# Mutations in a nanobody against an actinomycete Ig-like domain protein

The target is an Ig-like domain-containing protein from Actinomycetes, and the sequence used may represent just one domain of it. The site of interest spans strands and neighbouring loops. All structures and outcomes here are computed, and none has been tested by experiment.

Target sequence: MLNRAQFVRRTAATVAGVALAATGFGVAGALQANAAVTQPVAAPVAVKTITIKSDKATAKAWAKVSFSGKTTGIAKNTVVQVQRFENGKWVNFPATTKVTAKSTYSVWVQSGRVGVNKFRVLSAKTASAAVNVTITK

Starting nanobody (VHH): EVQLVESGGGVVQPGGSLRLSCVASRITVKDRYMAWYRQTPGNQRDWLATIASGSGTLYADSVKGRFTVSRDNAKNTVYLQMNSLRPEDTALYYCRDMPKSYWGQGTLVTVSS

Residues are numbered sequentially along each chain, not by an antibody scheme. On the target, the site comprises strand residues F93, T96, V107, W108 and V109, and loop residues W62, K64, P94, A95 and Q110. Each candidate carries one binder mutation and is compared with the working design, the best so far. Initially this is the starting nanobody, which has no reliable modelled pose on the target.

## 1. P99V

Adding P99V to the binder's CDR3 should make binding weaker. Valine removes proline's constraint on the backbone, but neither version docks reliably, so contacts cannot explain the difference. P99 stays.

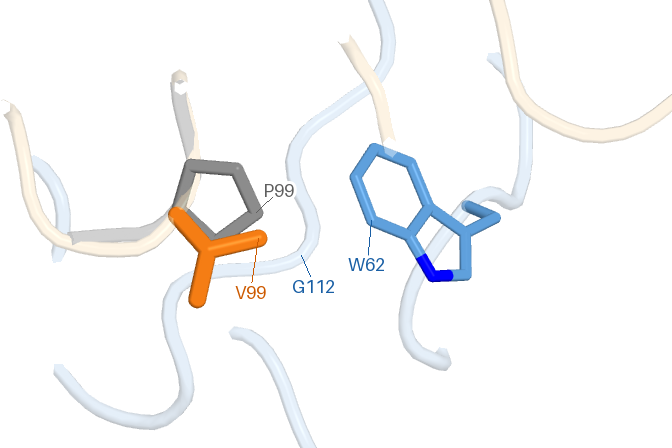
P99V near target W62 and G112, with the old binder laid onto the new pose; the old side chain is gray, the new one orange and target residues blue. Throughout, dashed lines are the polar contacts of just the one model drawn; a bond that most other predictions lack is treated as absent in the text.

## 2. A52G

As a result of A52G in CDR2, predicted affinity increases sharply. The binder now takes a well-defined pose, in which G52 only grazes target P94 and W108. Since glycine contributes so little contact itself, losing the methyl group probably lets the loop approach more closely or adopt a shape that alanine resists. This candidate becomes the working design.

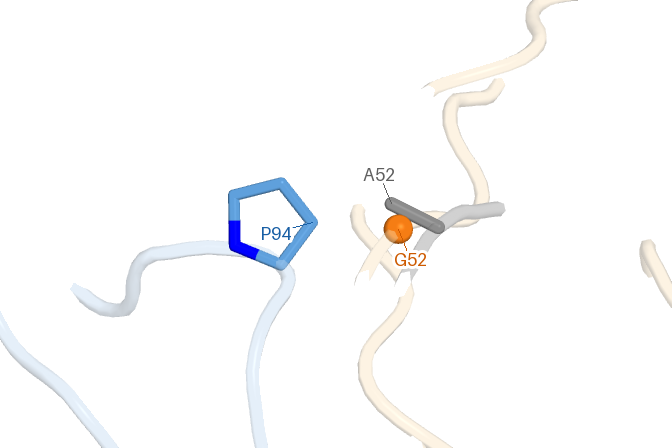
A52G beside target P94.

## 3. M98I

Predicted binding is reduced after M98I in CDR3. Both side chains rest against target W62, but binder Y33 loses its own contact with that tryptophan. Flexible, unbranched methionine may share the indole surface more easily than β-branched isoleucine does. M98 is retained.

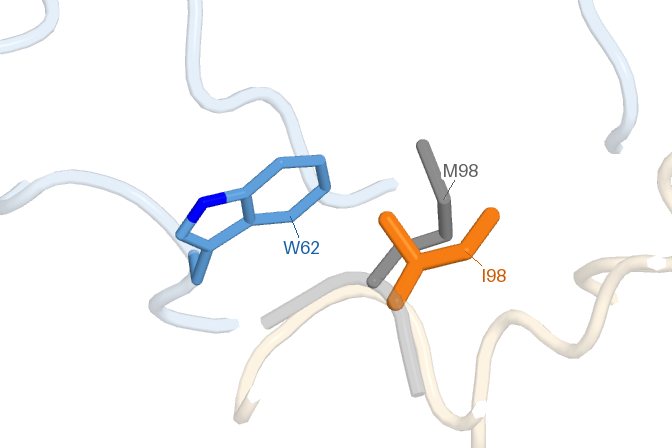
M98I beside target W62.

## 4. K30G

In the model, K30G in CDR1 renders the binder stickier toward the target. Lysine and glycine both make only slight contact with target W108, but the backbone of neighbouring binder D31 gains a hydrogen bond to target K64. Glycine may let the loop settle into this position, and removing a positive charge near a target lysine could also help. K30G joins A52G in the working design.

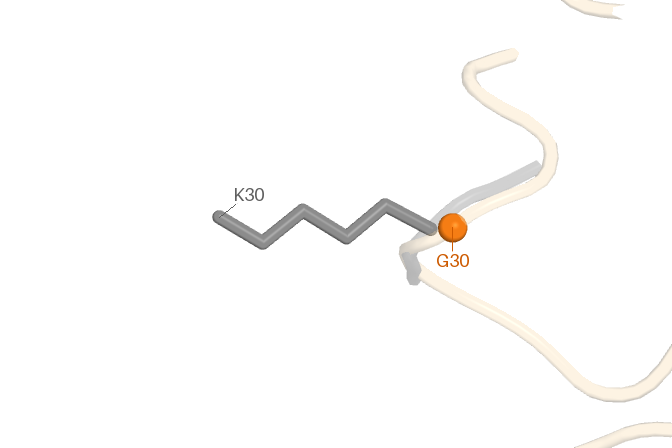
K30G, with no target residue close enough to be drawn.

## 5. G56K

G56K in CDR2 is predicted to strongly disfavor complex formation. G56 lies lightly against target P94, A95 and T96, whereas the lysine candidate has no dependable pose. A long side chain probably crowds this stretch, or the loop may need a backbone conformation that favors glycine. The mutation is dropped.

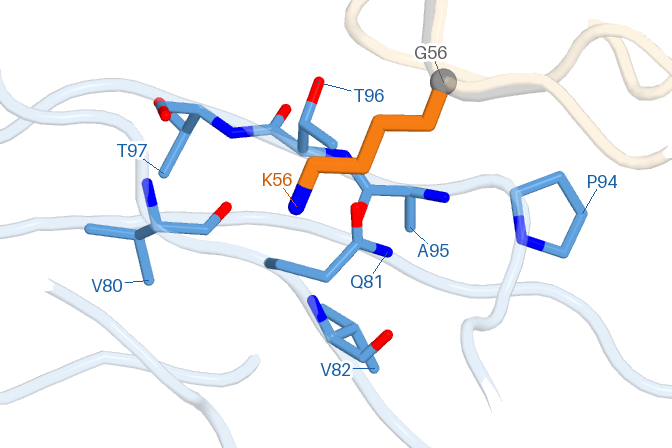
G56K laid onto the earlier design's pose, among target V80, Q81, V82 and P94 to T97.

## 6. S53L

Against the working design, the computed outcome of S53L in CDR2 is strongly negative for binding. S53 forms backbone-to-backbone hydrogen bonds with target P94 and T96, sits against A95 and W108, and hydrogen-bonds through its hydroxyl to the W108 backbone. With leucine, the model no longer places the binder reliably. The added bulk and missing hydroxyl are both plausible causes, and S53 stays.

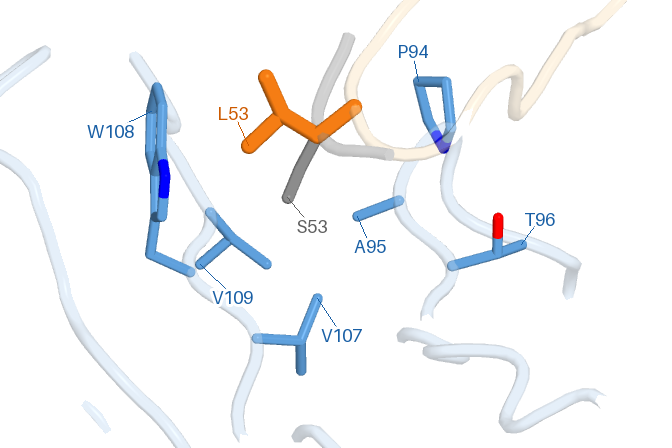
S53L among target P94 to T96 and V107 to V109.

## 7. L58F

Adding L58F to CDR2 should leave binding about the same. Phenylalanine lies on target P94 as leucine does, while hydrogen bonds rearrange nearby. The side chain of binder Y33 switches from the backbone of target Q110 to that of P94, and the backbones of binder S55 and G56 replace G54 in bonding to target T96. Neither these exchanges nor the aromatic ring brings a net predicted gain, so L58F is not adopted.

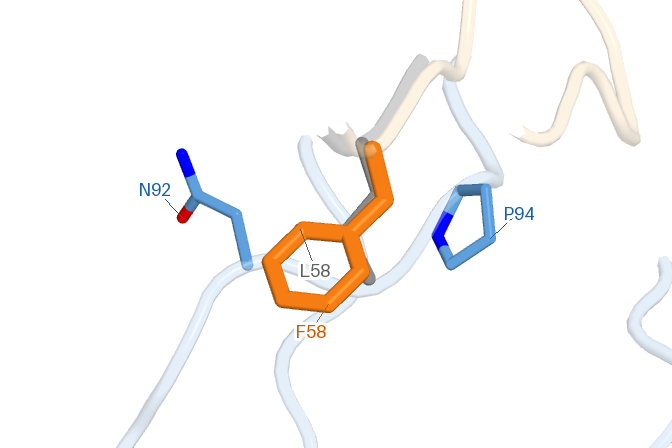
L58F beside target N92 and P94.

## 8. R32I

With R32I in CDR1, predicted affinity holds roughly level. Arginine and isoleucine each only brush target W108 and Q110. That a charged residue can give way to a hydrophobic one suggests the interface depends little on this arginine. The working design keeps R32.

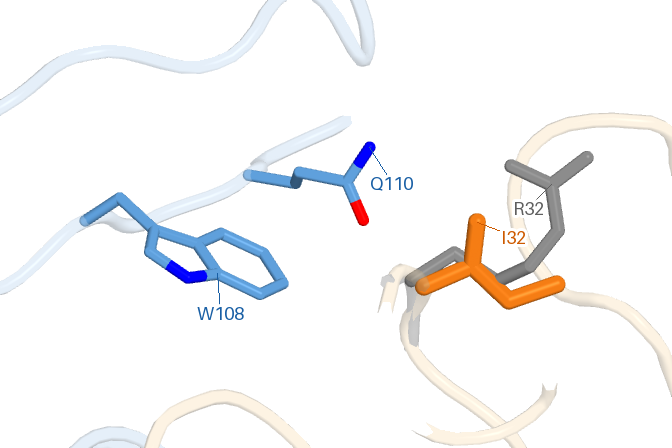
R32I near target W108 and Q110.

## 9. S53R

Modelled binding is greatly reduced after S53R. Arginine keeps the backbone bonds to target P94 and T96 and the contacts with A95 and W108, but loses serine's bond to the W108 backbone, and the pose shifts. Binder S55 gains backbone and side-chain bonds to target T96. In CDR1, however, D31 loses its bond to target K64, and Y33 loses both of its bonds to target Q110. A large residue at position 53 seems to fit only by displacing the binder, and the mutation is discarded.

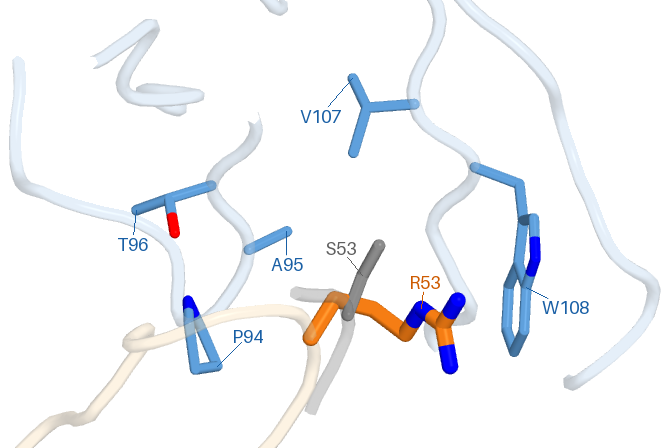
S53R among target P94 to T96, V107 and W108.

## 10. T57Y

T57Y in CDR2 renders the binder less sticky toward the target in the prediction. Tyrosine, like threonine, makes only marginal contact with target P94. Binder Y33 gains a bond to the P94 backbone, and the S55 and G56 backbones take over from G54 at target T96. Much the same rearrangement carries no predicted cost with L58F, so the contacts leave this decline unexplained. T57 stays.

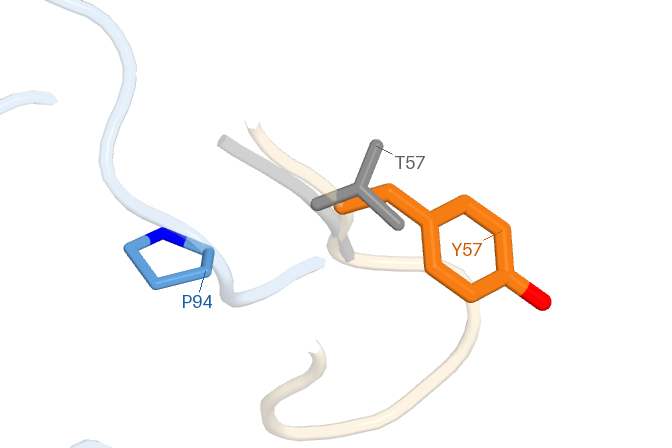
T57Y near target P94.

## 11. Y33K

Y33K in CDR1 is expected to disfavor complex formation severely. Y33 lies against target W62, F93, P94, W108, V109 and Q110, and hydrogen-bonds to Q110 through both its backbone and its side chain. The lysine candidate has no well-defined pose. A flexible, charged chain is probably a poor substitute for a flat ring on this largely aromatic and hydrophobic surface. Y33 is kept.

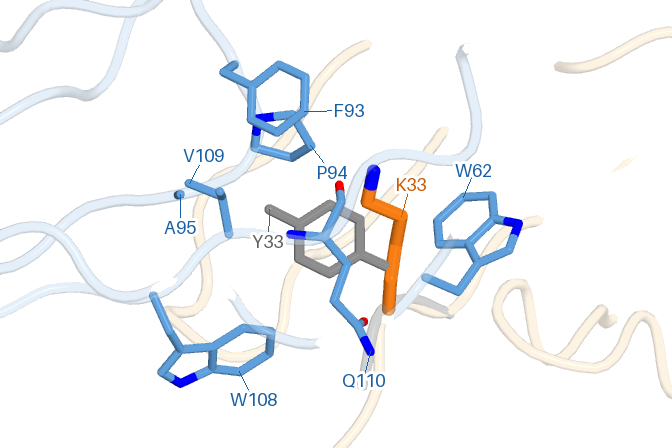
Y33K laid onto the earlier design's pose, among target W62, F93 to A95 and W108 to Q110.

## 12. G56W

The computed effect of G56W is strongly negative for binding. Where glycine makes light contact, tryptophan presses against target P94, A95 and T96, reaches F7, and bonds to T96 through its backbone. The pose shifts, adding bonds from binder G30 to target W108 and from binder S55 to target T96. It also breaks the bond from binder D31 to target K64, and pulls binder Y33 off target F93 and binder T50 off target P94. As with lysine, bulk here appears to disturb the wider fit, so G56 stays.

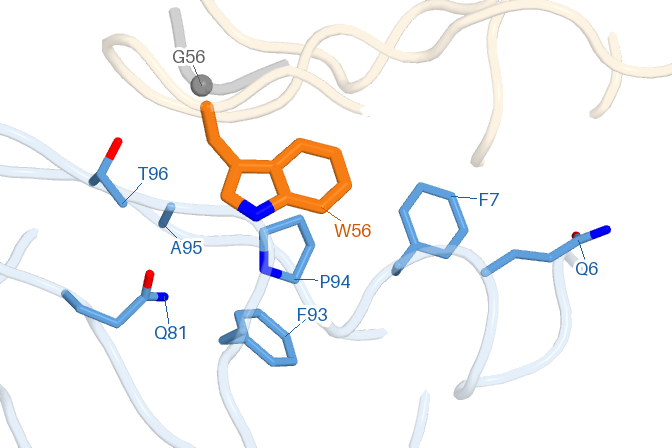
G56W with the old binder laid onto the new pose, among target Q6, F7, Q81 and F93 to T96.

## 13. Y33H

Introducing Y33H should make little difference to binding. Histidine keeps the contacts with target W62, F93, P94, W108 and Q110, and its backbone still bonds to Q110. It gives up only the V109 contact and the side-chain bond to the Q110 backbone. Taken with Y33K, this suggests that the ring matters more than tyrosine's hydroxyl. With no gain predicted, Y33 remains.

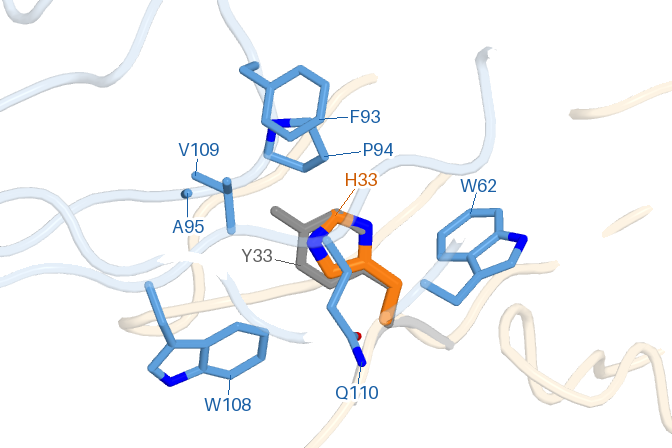
Y33H among target W62, F93 to A95 and W108 to Q110.

## 14. L58E

As a result of L58E, predicted affinity increases. Glutamate keeps leucine's contact with target P94. The binder Y33 side chain moves its bond from the target's Q110 backbone to the P94 backbone, and binder S55 and G56 replace G54 at target T96. L58F produces the same exchanges without a predicted gain, so they do not explain this one. A negative charge may suit the lysine-rich target, although no salt bridge appears. L58E joins A52G/K30G in the working design.

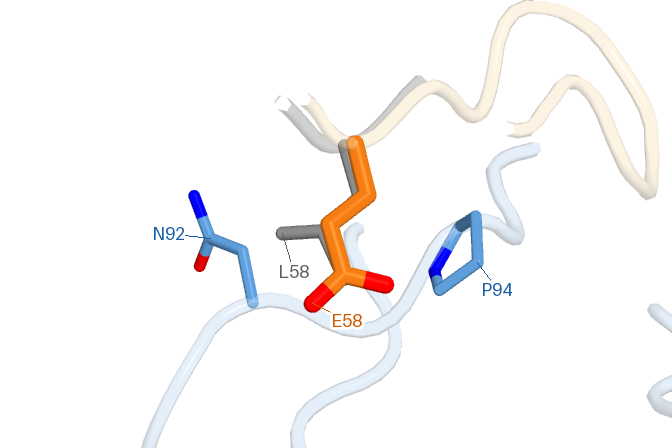
L58E beside target N92 and P94.

## 15. G52F

Predicted binding falls steeply after G52F. Glycine sits just within reach of target P94 and W108, and replacing it with phenylalanine leaves no reliable pose. Alanine also gives none in the starting nanobody, which suggests there is little room for any side chain here. G52 is retained.

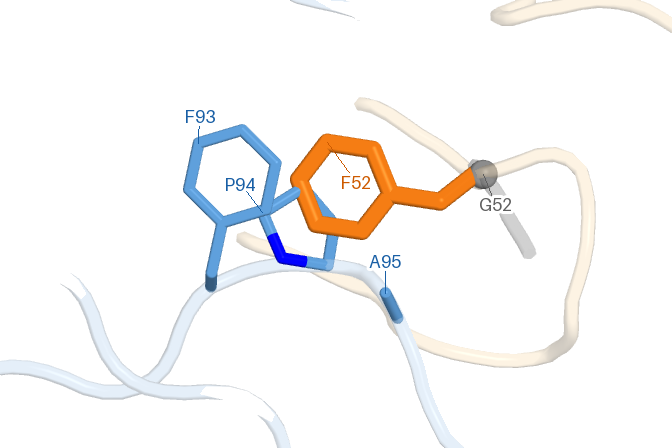
G52F laid onto the earlier design's pose, beside target F93, P94 and A95.

## 16. R32Y

In the model, R32Y makes the binder less sticky toward the target. Tyrosine only skims target W108 and Q110, as arginine does, and the binder G56 backbone loses its bond to target T96. Since isoleucine is tolerated, the lost charge is an unlikely cause on its own. The ring may instead nudge the binder's alignment. R32 stays.

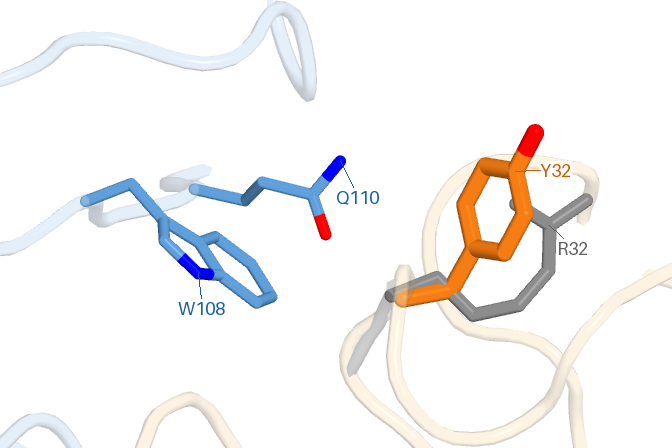
R32Y near target W108 and Q110.

## 17. S53V

S53V is predicted to disfavor complex formation strongly. In the working design, S53 pairs with the backbone of target P94 and T96, contacts A95 and W108, and bonds to both the backbone and side chain of W108. The valine candidate does not dock reliably. Even this modest, branched replacement is poorly tolerated, suggesting a tight space that needs serine's small size, its hydroxyl, or both. The mutation is not kept.

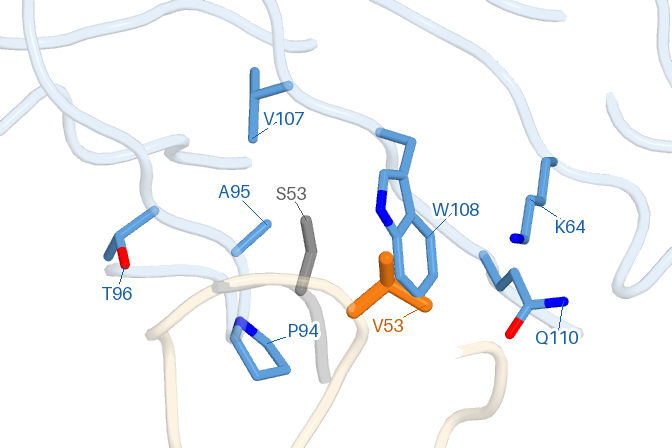
S53V laid onto the earlier design's pose, among target K64, P94 to T96, V107, W108 and Q110.

## The final design and what the target favors

The best design overall is K30G/A52G/L58E. It has a confidently modelled interface and is predicted to bind far better than the starting nanobody.

Final sequence: EVQLVESGGGVVQPGGSLRLSCVASRITVGDRYMAWYRQTPGNQRDWLATIGSGSGTEYADSVKGRFTVSRDNAKNTVYLQMNSLRPEDTALYYCRDMPKSYWGQGTLVTVSS

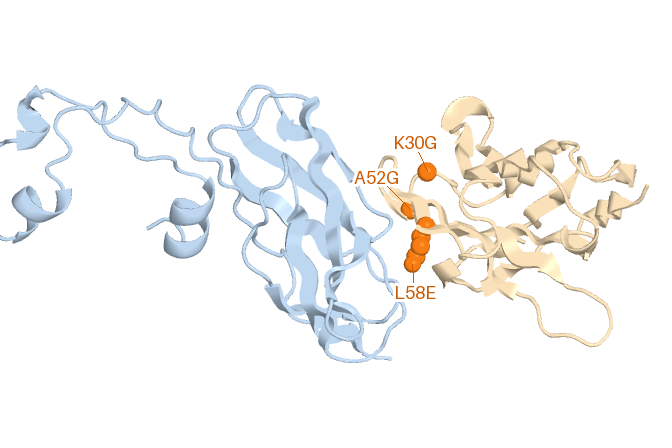
The final complex, with the target pale blue, the binder pale orange and the side chains that differ from the start as orange spheres.

The predictions favor an interface built around binder positions 33 and 53. Position 33 needs a ring, tyrosine or histidine, to cover target W62, F93, P94 and W108 while its backbone bonds to Q110. Position 53 favors serine, which pairs with the backbone of target P94 and T96 and hydrogen-bonds to W108. Glycine at binder positions 52 and 56 appears to permit this close approach, with the S55 and G56 backbones bonding to target T96.

Around this core, the predictions favor glycine at binder position 30, where it accompanies the D31 bond to target K64. They also favor glutamate at 58, which joins binder T50 against target P94, and methionine at 98 and proline at 99, both against target W62. Binder position 32 accepts arginine or isoleucine.

The largest predicted losses come from adding bulk at binder positions 52, 53 or 56, or from replacing the ring at 33 with lysine. Tyrosine at 32 or 57, isoleucine at 98 and valine at 99 are also disfavored. In these models, the target rewards a compact CDR2 that reaches its backbone more than it rewards larger side chains.